# Fitting a nanobody to the helices of a phage capsid protein

A patch of protein helices offers a binder few easy handholds. Most of its backbone groups are already hydrogen-bonded to one another, so the binder largely has to work with the side chains that stick out. At this site on a phage capsid protein from Loigolactobacillus, those were a mix of hydrophobic, polar and charged groups. The problem was to cover the greasy ones without stranding the others away from water.

The target sequence, possibly a single domain of the protein: MIKTIDQDLFDTLFKISTVLGYDTFDVRPPSSTAYPFVQIGDVHVTPRATKNVLVGSSFITIELFGDHTQRKLLSDMMGAIFMAAVNLRQLQGYRVAANISASSSRMSKDTSVPNTILWHGVIDLEYRIL

The starting nanobody (VHH): QVQLQESGGGLVQAGGSLRLSCAGSGRMTDVLRTAWFRQAPGKEREFVSSILYDGSSTVYRDSVKGRFTIARDNAANAVYLQMNSLKPEDTAVYYCAALDRITYFLYWGQGTQVTVSS

In silico complex, binder last:
């Protein structure tokens, strides 16, 4: 069965993250889940008009979480995932290209949990179907 | 440019052992990690284990830790999955996958059936 582009993109990034060795989830896992981990977000499709052709872009957000001792580790994980994502050209059923200028990665402290400092990584990606 | 062939599957009683092999050919020097996935009927393909190209890093899904061991033989361009203490829940088609270190494309083998009878 042919997957939709959104499902194919999600599945491909999920598998890459797991093969890289990261604990990877499709939804926010239970609060008891050990750090670090990766959460692959839903894919969002936004129509884009071009000069001669109406095309769509696919957006996906990948989140990473680490405890206060894991800043370097999380940074390394983000680098590996970002490199994989921006170089991705072939899904199971689609050819794609990342729009690097519309993609980003950032890391910040998350103090939203009382008495706990967490590291939070966010990778935002835009893909076009070729 | 990378081709993978699994072997070693079969029928085994619960509590038994099997060793799966993944033979690689082509541009194997481009492989960053080799992994095992499995797919039971009606389910999505799920990660089982992976190993770094030099063998220095291994990862296992929690449900197989302590029972399964991944290892590689670079001279043979092969990766192995030793599966001990097998359970009926381990019944699946097992797939070998290789992650390209430059393109991050996942190459897949054709799979080998493992059936664990109770």
């Amino acid at each position: 069965m042919i997957k939709t582009i959104d499902q194919d993109l999600f599945d491909t990034l999920f598998k890459i993250s797991t093969v890289l060795g990261y604990d990877t989830f499709d939804v926010r896992p239970p609060s008891s889940t050990a750090y670090p981990f990766v959460q692959i977000g839903d894919v969002h499709v936004t129509p884009r008009a071009t000069k001669n052709v109406l095309v769509g872009s696919s957006f996906i957000t990948i989140e990473l979480f680490g405890d206060h001792t894991q800043r370097k580790l999380l940074s390394d994980m983000m680098g590996a995932i970002f490199m994989a994502a921006v170089n991705l050209r072939q899904l199971q059923g689609y050819r794609v290209a990342a729009n690097i200028s519309a993609s980003s990665s950032r890391m910040s402290k998350d103090t939203s949990v009382p008495n706990t400092i967490l590291w939070h990584g966010v990778i935002d990606l835009e893909y076009r179907i070729l | 440019q990378v081709q993978l062939q699994e072997s070693g599957g079969g029928l085994v009683q619960a509590g038994g052992s099997l060793r799966l092999s993944c033979a690689g050919s082509g541009r194997m020097t481009d492989v960053l990690r080799t992994a095992w996935f499995r797919q039971a009927p009606g389910k999505e393909r799920e990660f089982v284990s992976s190993i770094l190209y030099d063998g220095s890093s291994t990862v296992y899904r929690d449900s197989v830790k302590g029972r399964f061991t991944i290892a590689r033989d670079n001279a043979a361009n092969a990766v192995y999955l030793q599966m001990n203490s097998l359970k009926p829940e381990d019944t699946a088609v097992y797939y070998c996958a290789a992650l390209d270190r430059i393109t991050y494309f996942l190459y897949w083998g054709q799979g080998t059936q493992v059936t664990v009878s109770s």

All structures here were modeled, and every binding outcome is a prediction drawn from those models rather than a measurement. Residues are numbered sequentially along each chain, not by an antibody scheme. Each step made one or two replacements in the current lead, meaning the best nanobody so far, and was judged against it.

In the starting model, the nanobody's R33, A35, F37, S50 and L99 gathered around the target's V19. From CDR3, Y104 reached the target's M83, A84 and N87, while L106 and the framework residue W108 lay against the target's K15.

## CDR1 and the nonpolar side chains of CDR3

Step 1 made the replacement L32R in CDR1, and predicted affinity fell sharply. The leucine had only grazed the target's L20, and the arginine formed no lasting contact, although the nanobody's L106 picked up the target's V19. So small a change in contacts does not explain so large a drop. The leucine may have helped to shape its own loop.

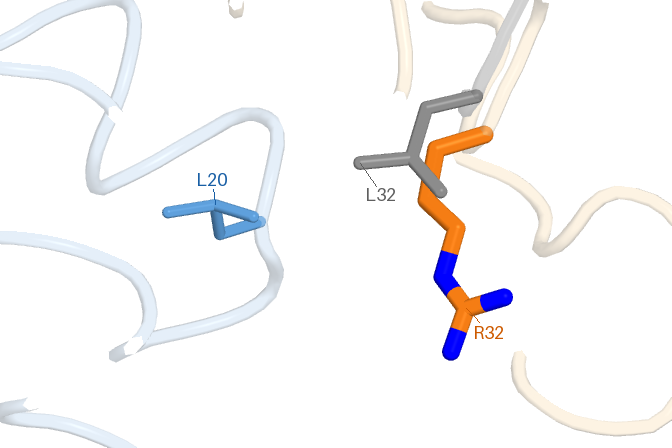
L32R beside the target's L20, with the old side chain in gray, the new one in orange and target residues in blue. Only one of the repeated predictions is pictured each time, with dashes for its possible hydrogen bonds; only those that persist from model to model count as bonds in the text.

In step 2, L106Y in CDR3 was computed to be strongly unfavorable. The leucine had rested against the target's K15, but with tyrosine the nanobody could not be placed reliably, leaving no new contacts to inspect. A longer, rigid ring may simply not have fitted there. The starting design remained the current lead.

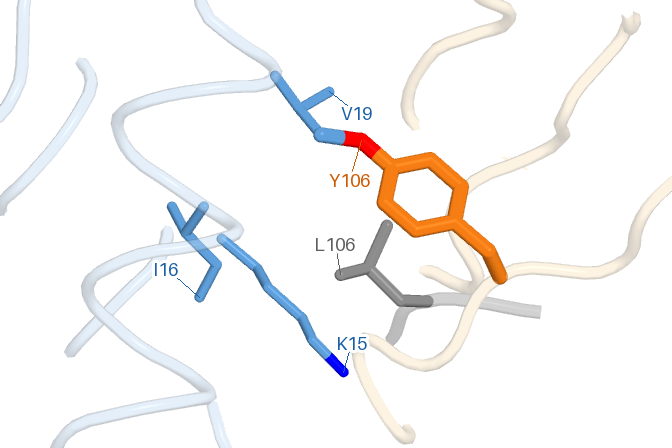
L106Y with the target's K15, I16 and V19.

Step 3 paired L99I with F105L, both in CDR3, and predicted affinity rose. Isoleucine kept the leucine's contacts with the target's V19 and L20 and added I16. Position 105 moved from the target's Q90 to N87.

The neighbors shifted too. The nanobody's Y104 reached the target's L20, its R33 met G21, and its T103 formed a backbone hydrogen bond to N87. Meanwhile S50 lost its hydrogen bond to the target's V19 backbone, V59 eased off G21, and L106 left K15. CDR3 seems to have settled more snugly against the hydrophobic side chains, though neither replacement can be credited alone. Both were carried forward.

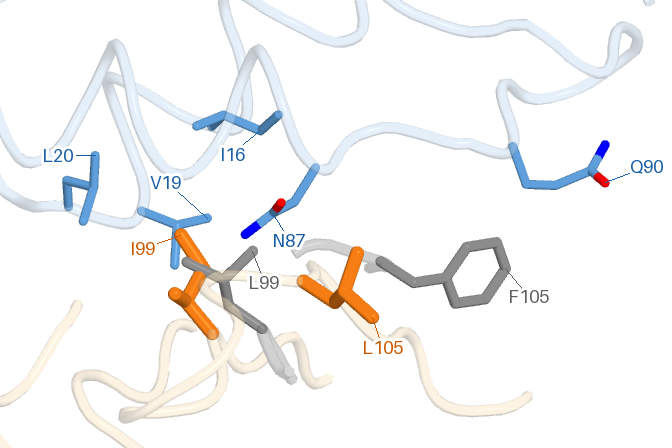
L99I and F105L with the target's I16, V19, L20, N87 and Q90.

## Around the target's V19 and G21

Step 4 combined V59I in CDR2 with A97T in CDR3, and predicted affinity dropped steeply. The longer isoleucine turned a faint touch on the target's G21 into a real contact, while threonine, like the alanine before it, only skimmed the target's V19. These contacts do not account for the loss. A branched, polar side chain might have been awkward at position 97, but the two replacements were not tested separately.

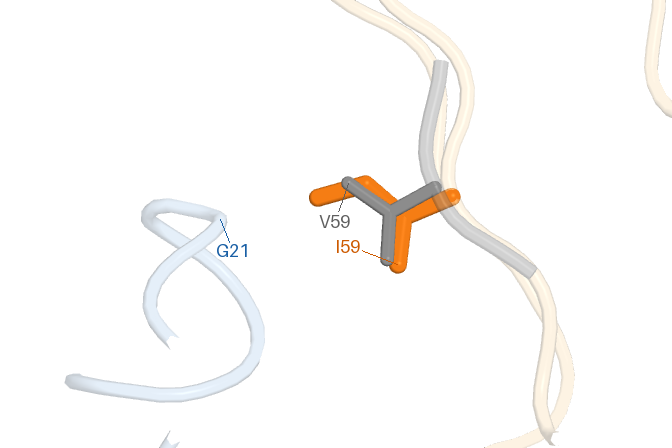
V59I next to the target's G21.

I99L and L106Y came together in step 5, and the pair was computed to be highly unfavorable. In the current lead, I99 touched the target's I16, V19 and L20, and L106 touched I16 and V19. The variant yielded no trustworthy binding geometry. Tyrosine was the likelier cause, since it had done the same by itself in step 2, whereas leucine at 99 had been accommodated in the starting design.

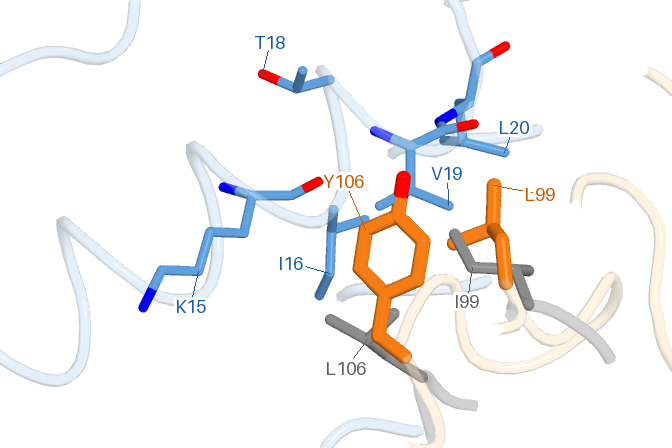
L106Y and I99L laid onto the earlier design's pose, with the target's K15, I16, T18, V19 and L20.

## CDR3 and the target's A80 to N87

With Y104H in step 6, predicted affinity fell a long way. Tyrosine had spanned the target's L20, A80, M83 and A84. Histidine kept the last three and even hydrogen-bonded to the A80 backbone, but it no longer reached L20. The smaller, more polar ring was probably a poor cover for this nonpolar surface, and the new bond did not make up for it.

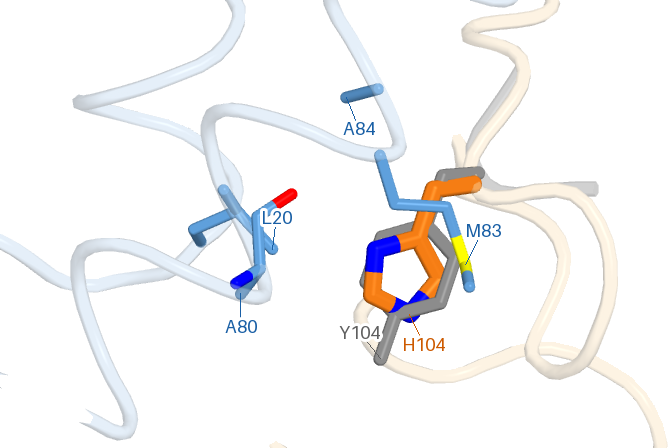
Y104H among the target's L20, A80, M83 and A84.

Step 7 introduced T103Q, which was computed to be favorable. Glutamine made the same backbone hydrogen bond to the target's N87 as threonine had. Elsewhere, the nanobody's R33 lost both its hydrogen bond and its packing with the target's V19, and I99 let go of I16. The contacts therefore offer no explanation for the gain, though removing a side chain that branches next to the backbone might have relaxed the loop. This variant became the current lead.

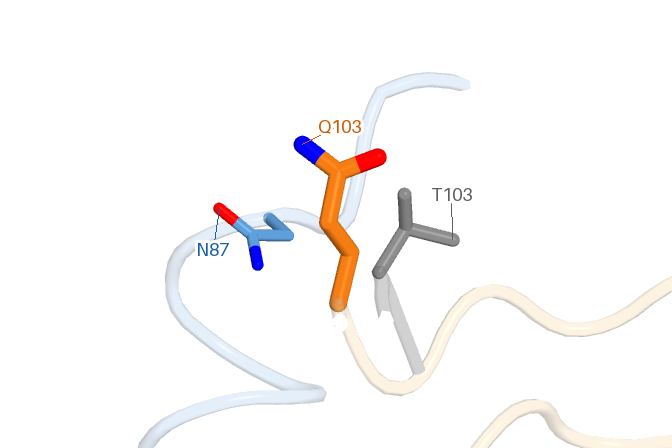
T103Q beside the target's N87.

Predicted affinity held about level in step 8, which made Q103L and L105V. The backbone hydrogen bond from position 103 to the target's N87 survived again, as suits a bond that does not use the nanobody's side chain. The shorter valine lost touch with N87, while the nanobody's L106 gained the target's I16. Either both replacements mattered little or their effects canceled, and neither was kept.

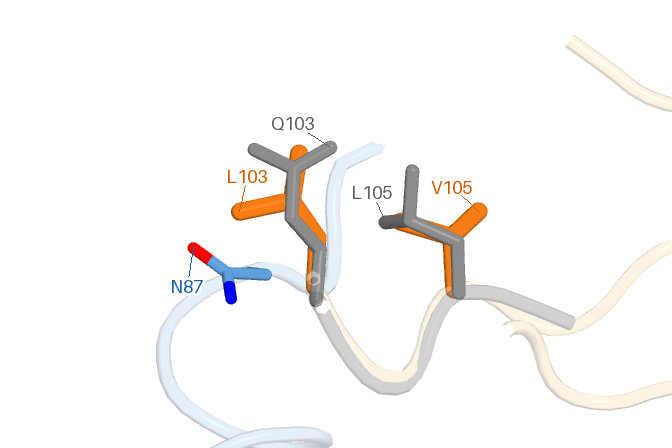
Q103L and L105V near the target's N87.

## The nanobody side chains facing L20

Step 9 joined R33G in CDR1 to I99E in CDR3, and the result was computed to be very unfavorable. Arginine had lain along the target's L20 and G21, and isoleucine against V19 and L20. With both replaced, no dependable complex emerged. Glycine removed a side chain altogether and glutamate brought a charge to a hydrophobic surface, so either could have been responsible.

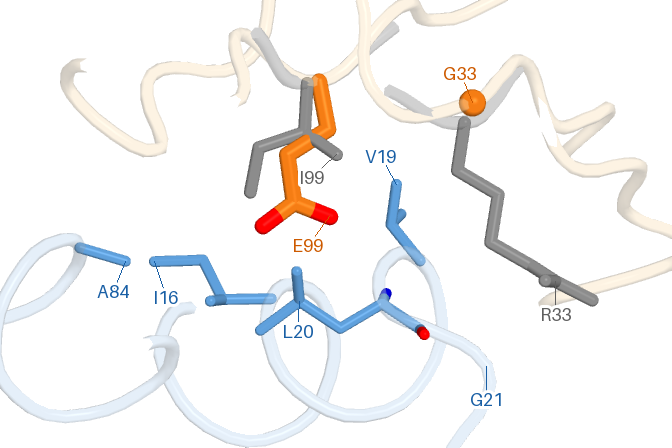
I99E and R33G laid onto the earlier design's pose, with the target's I16, V19, L20, G21 and A84.

R33T alone, in step 10, also sent predicted affinity far down. Once more the nanobody's position on the target was uncertain, so replacing this arginine was enough to unsettle the model. Arginine has a long, partly nonpolar stem and a tip that donates hydrogen bonds. Threonine, like glycine, probably lacked the reach to cover the target's L20 and G21.

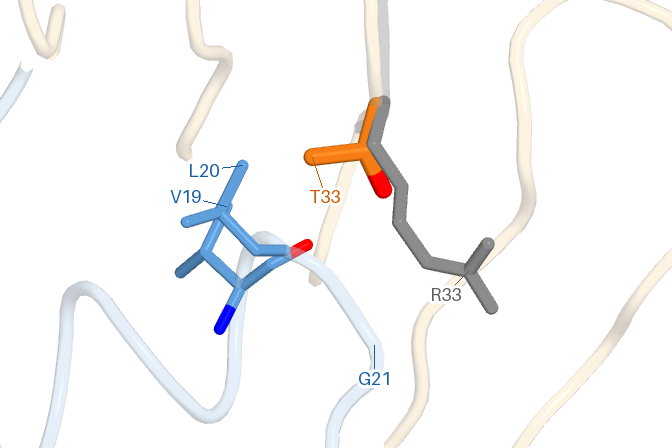
R33T laid onto the earlier design's pose, with the target's V19, L20 and G21.

Step 11 tried Y104L with L105Y, and predicted affinity declined heavily. Leucine at 104 still touched the target's A80, M83 and A84 but missed L20, just as histidine had. Tyrosine at 105 kept the contact with the target's N87, and R33 regained its hydrogen bond to the V19 backbone. The repeated loss of L20 pointed toward position 104, although the bulkier residue at 105 may have contributed.

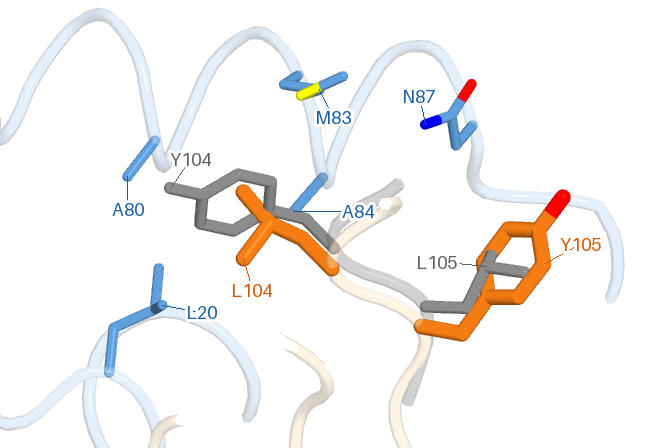
Y104L and L105Y with the target's L20, A80, M83, A84 and N87.

## CDR2 and the ring at position 104

The CDR2 replacements L52A and S57D, in step 12, left predicted affinity essentially unchanged. Neither position had a persistent contact with the target before or after, which probably explains why a smaller side chain and a new charge were tolerated. The nanobody's R33 again bonded to the target's V19 backbone, with no evident benefit. The current lead stayed as it was.

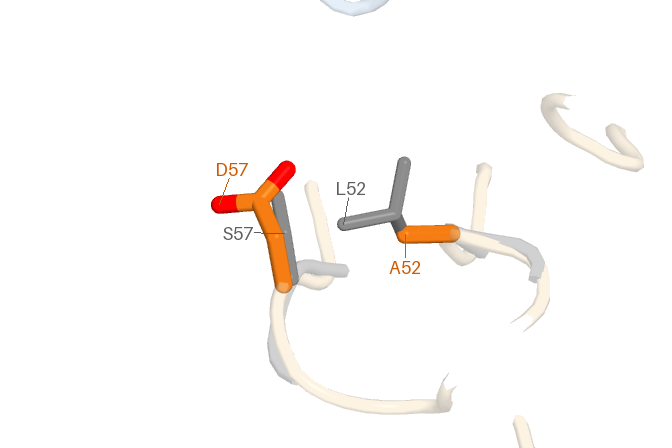
L52A and S57D, with no target residue close enough to be drawn.

In step 13, Y104F was computed to be roughly neutral. Phenylalanine reproduced the tyrosine's contacts with the target's L20, A80, M83 and A84. Taken with the histidine and leucine variants, this suggested that the six-membered ring did the work and the hydroxyl was dispensable. Tyrosine was retained.

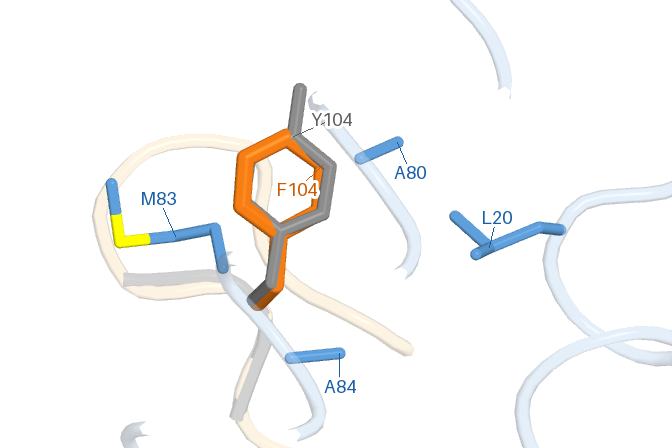
Y104F among the target's L20, A80, M83 and A84.

Step 14 made S50T in CDR2, and predicted affinity went up. In the current lead, serine had only brushed the target's V19 and G21. Threonine pressed against V19 and hydrogen-bonded to its backbone, recovering interactions seen in the starting model. The nanobody's R33 also shifted from the target's G21 to V19 and bonded to the L20 backbone. Threonine's extra methyl group plausibly added nonpolar contact while steadying the hydroxyl. The replacement was carried forward.

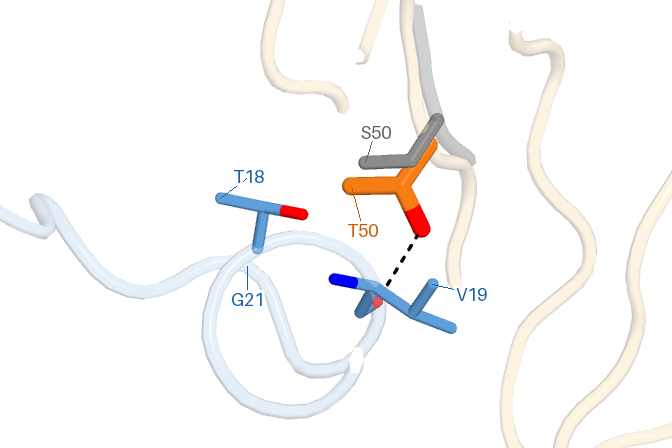
S50T with the target's T18, V19 and G21.

For T50N in step 15, predicted affinity fell markedly. Asparagine hydrogen-bonded to the backbone of both T18 and V19 on the target, and the nanobody's R33 regained G21, but position 50 lost its close packing with V19. A larger, polar amide apparently could not stand in for a compact side chain fitted against the valine. Threonine stayed.

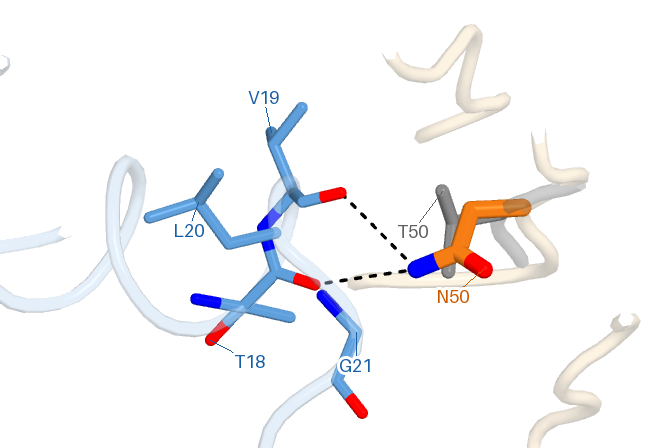
T50N with the target's T18, V19, L20 and G21.

## The interface as a whole

The best design was the one from step 14, carrying S50T, L99I, T103Q and F105L. Its predicted affinity was far higher than that of the starting nanobody, and its interface was modeled with confidence.

Its sequence: QVQLQESGGGLVQAGGSLRLSCAGSGRMTDVLRTAWFRQAPGKEREFVSTILYDGSSTVYRDSVKGRFTIARDNAANAVYLQMNSLKPEDTAVYYCAAIDRIQYLLYWGQGTQVTVSS

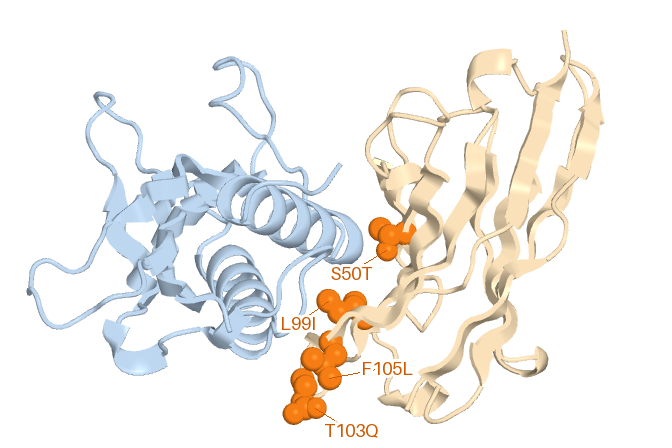
The whole final complex, with the target in pale blue, the nanobody in pale orange and the side chains that differ from the start as orange spheres.

The predictions favored a binder that closely enclosed the target's V19 and L20. The nanobody's R33, A35, F37, T50, I99 and L106 all met V19, while R33, I99 and Y104 covered L20. Around that center, F37 and W108 lay against the target's K15, F47 against T18 and V59 against G21. The nanobody's E44 formed a salt bridge with the target's K3 but also sat near the like-charged D11, a compromise that no step tested.

The preferred side chains were a long arginine at 33, a compact threonine at 50, aliphatic residues at 99 and 106, and tyrosine or phenylalanine at 104 to bridge from the target's L20 to A80, M83 and A84. Position 103 bonded to the target's N87 through its backbone, with glutamine favored over threonine. Positions 52 and 57 appeared to have room for variation.

The models argued against arginine at 32, short side chains at 33, tyrosine at 106 and smaller side chains at 104, as well as the V59I and A97T pair. They also argued against trading nonpolar contact for hydrogen bonds: histidine at 104 and asparagine at 50 each gained a bond to the target's backbone, and each lowered predicted affinity sharply.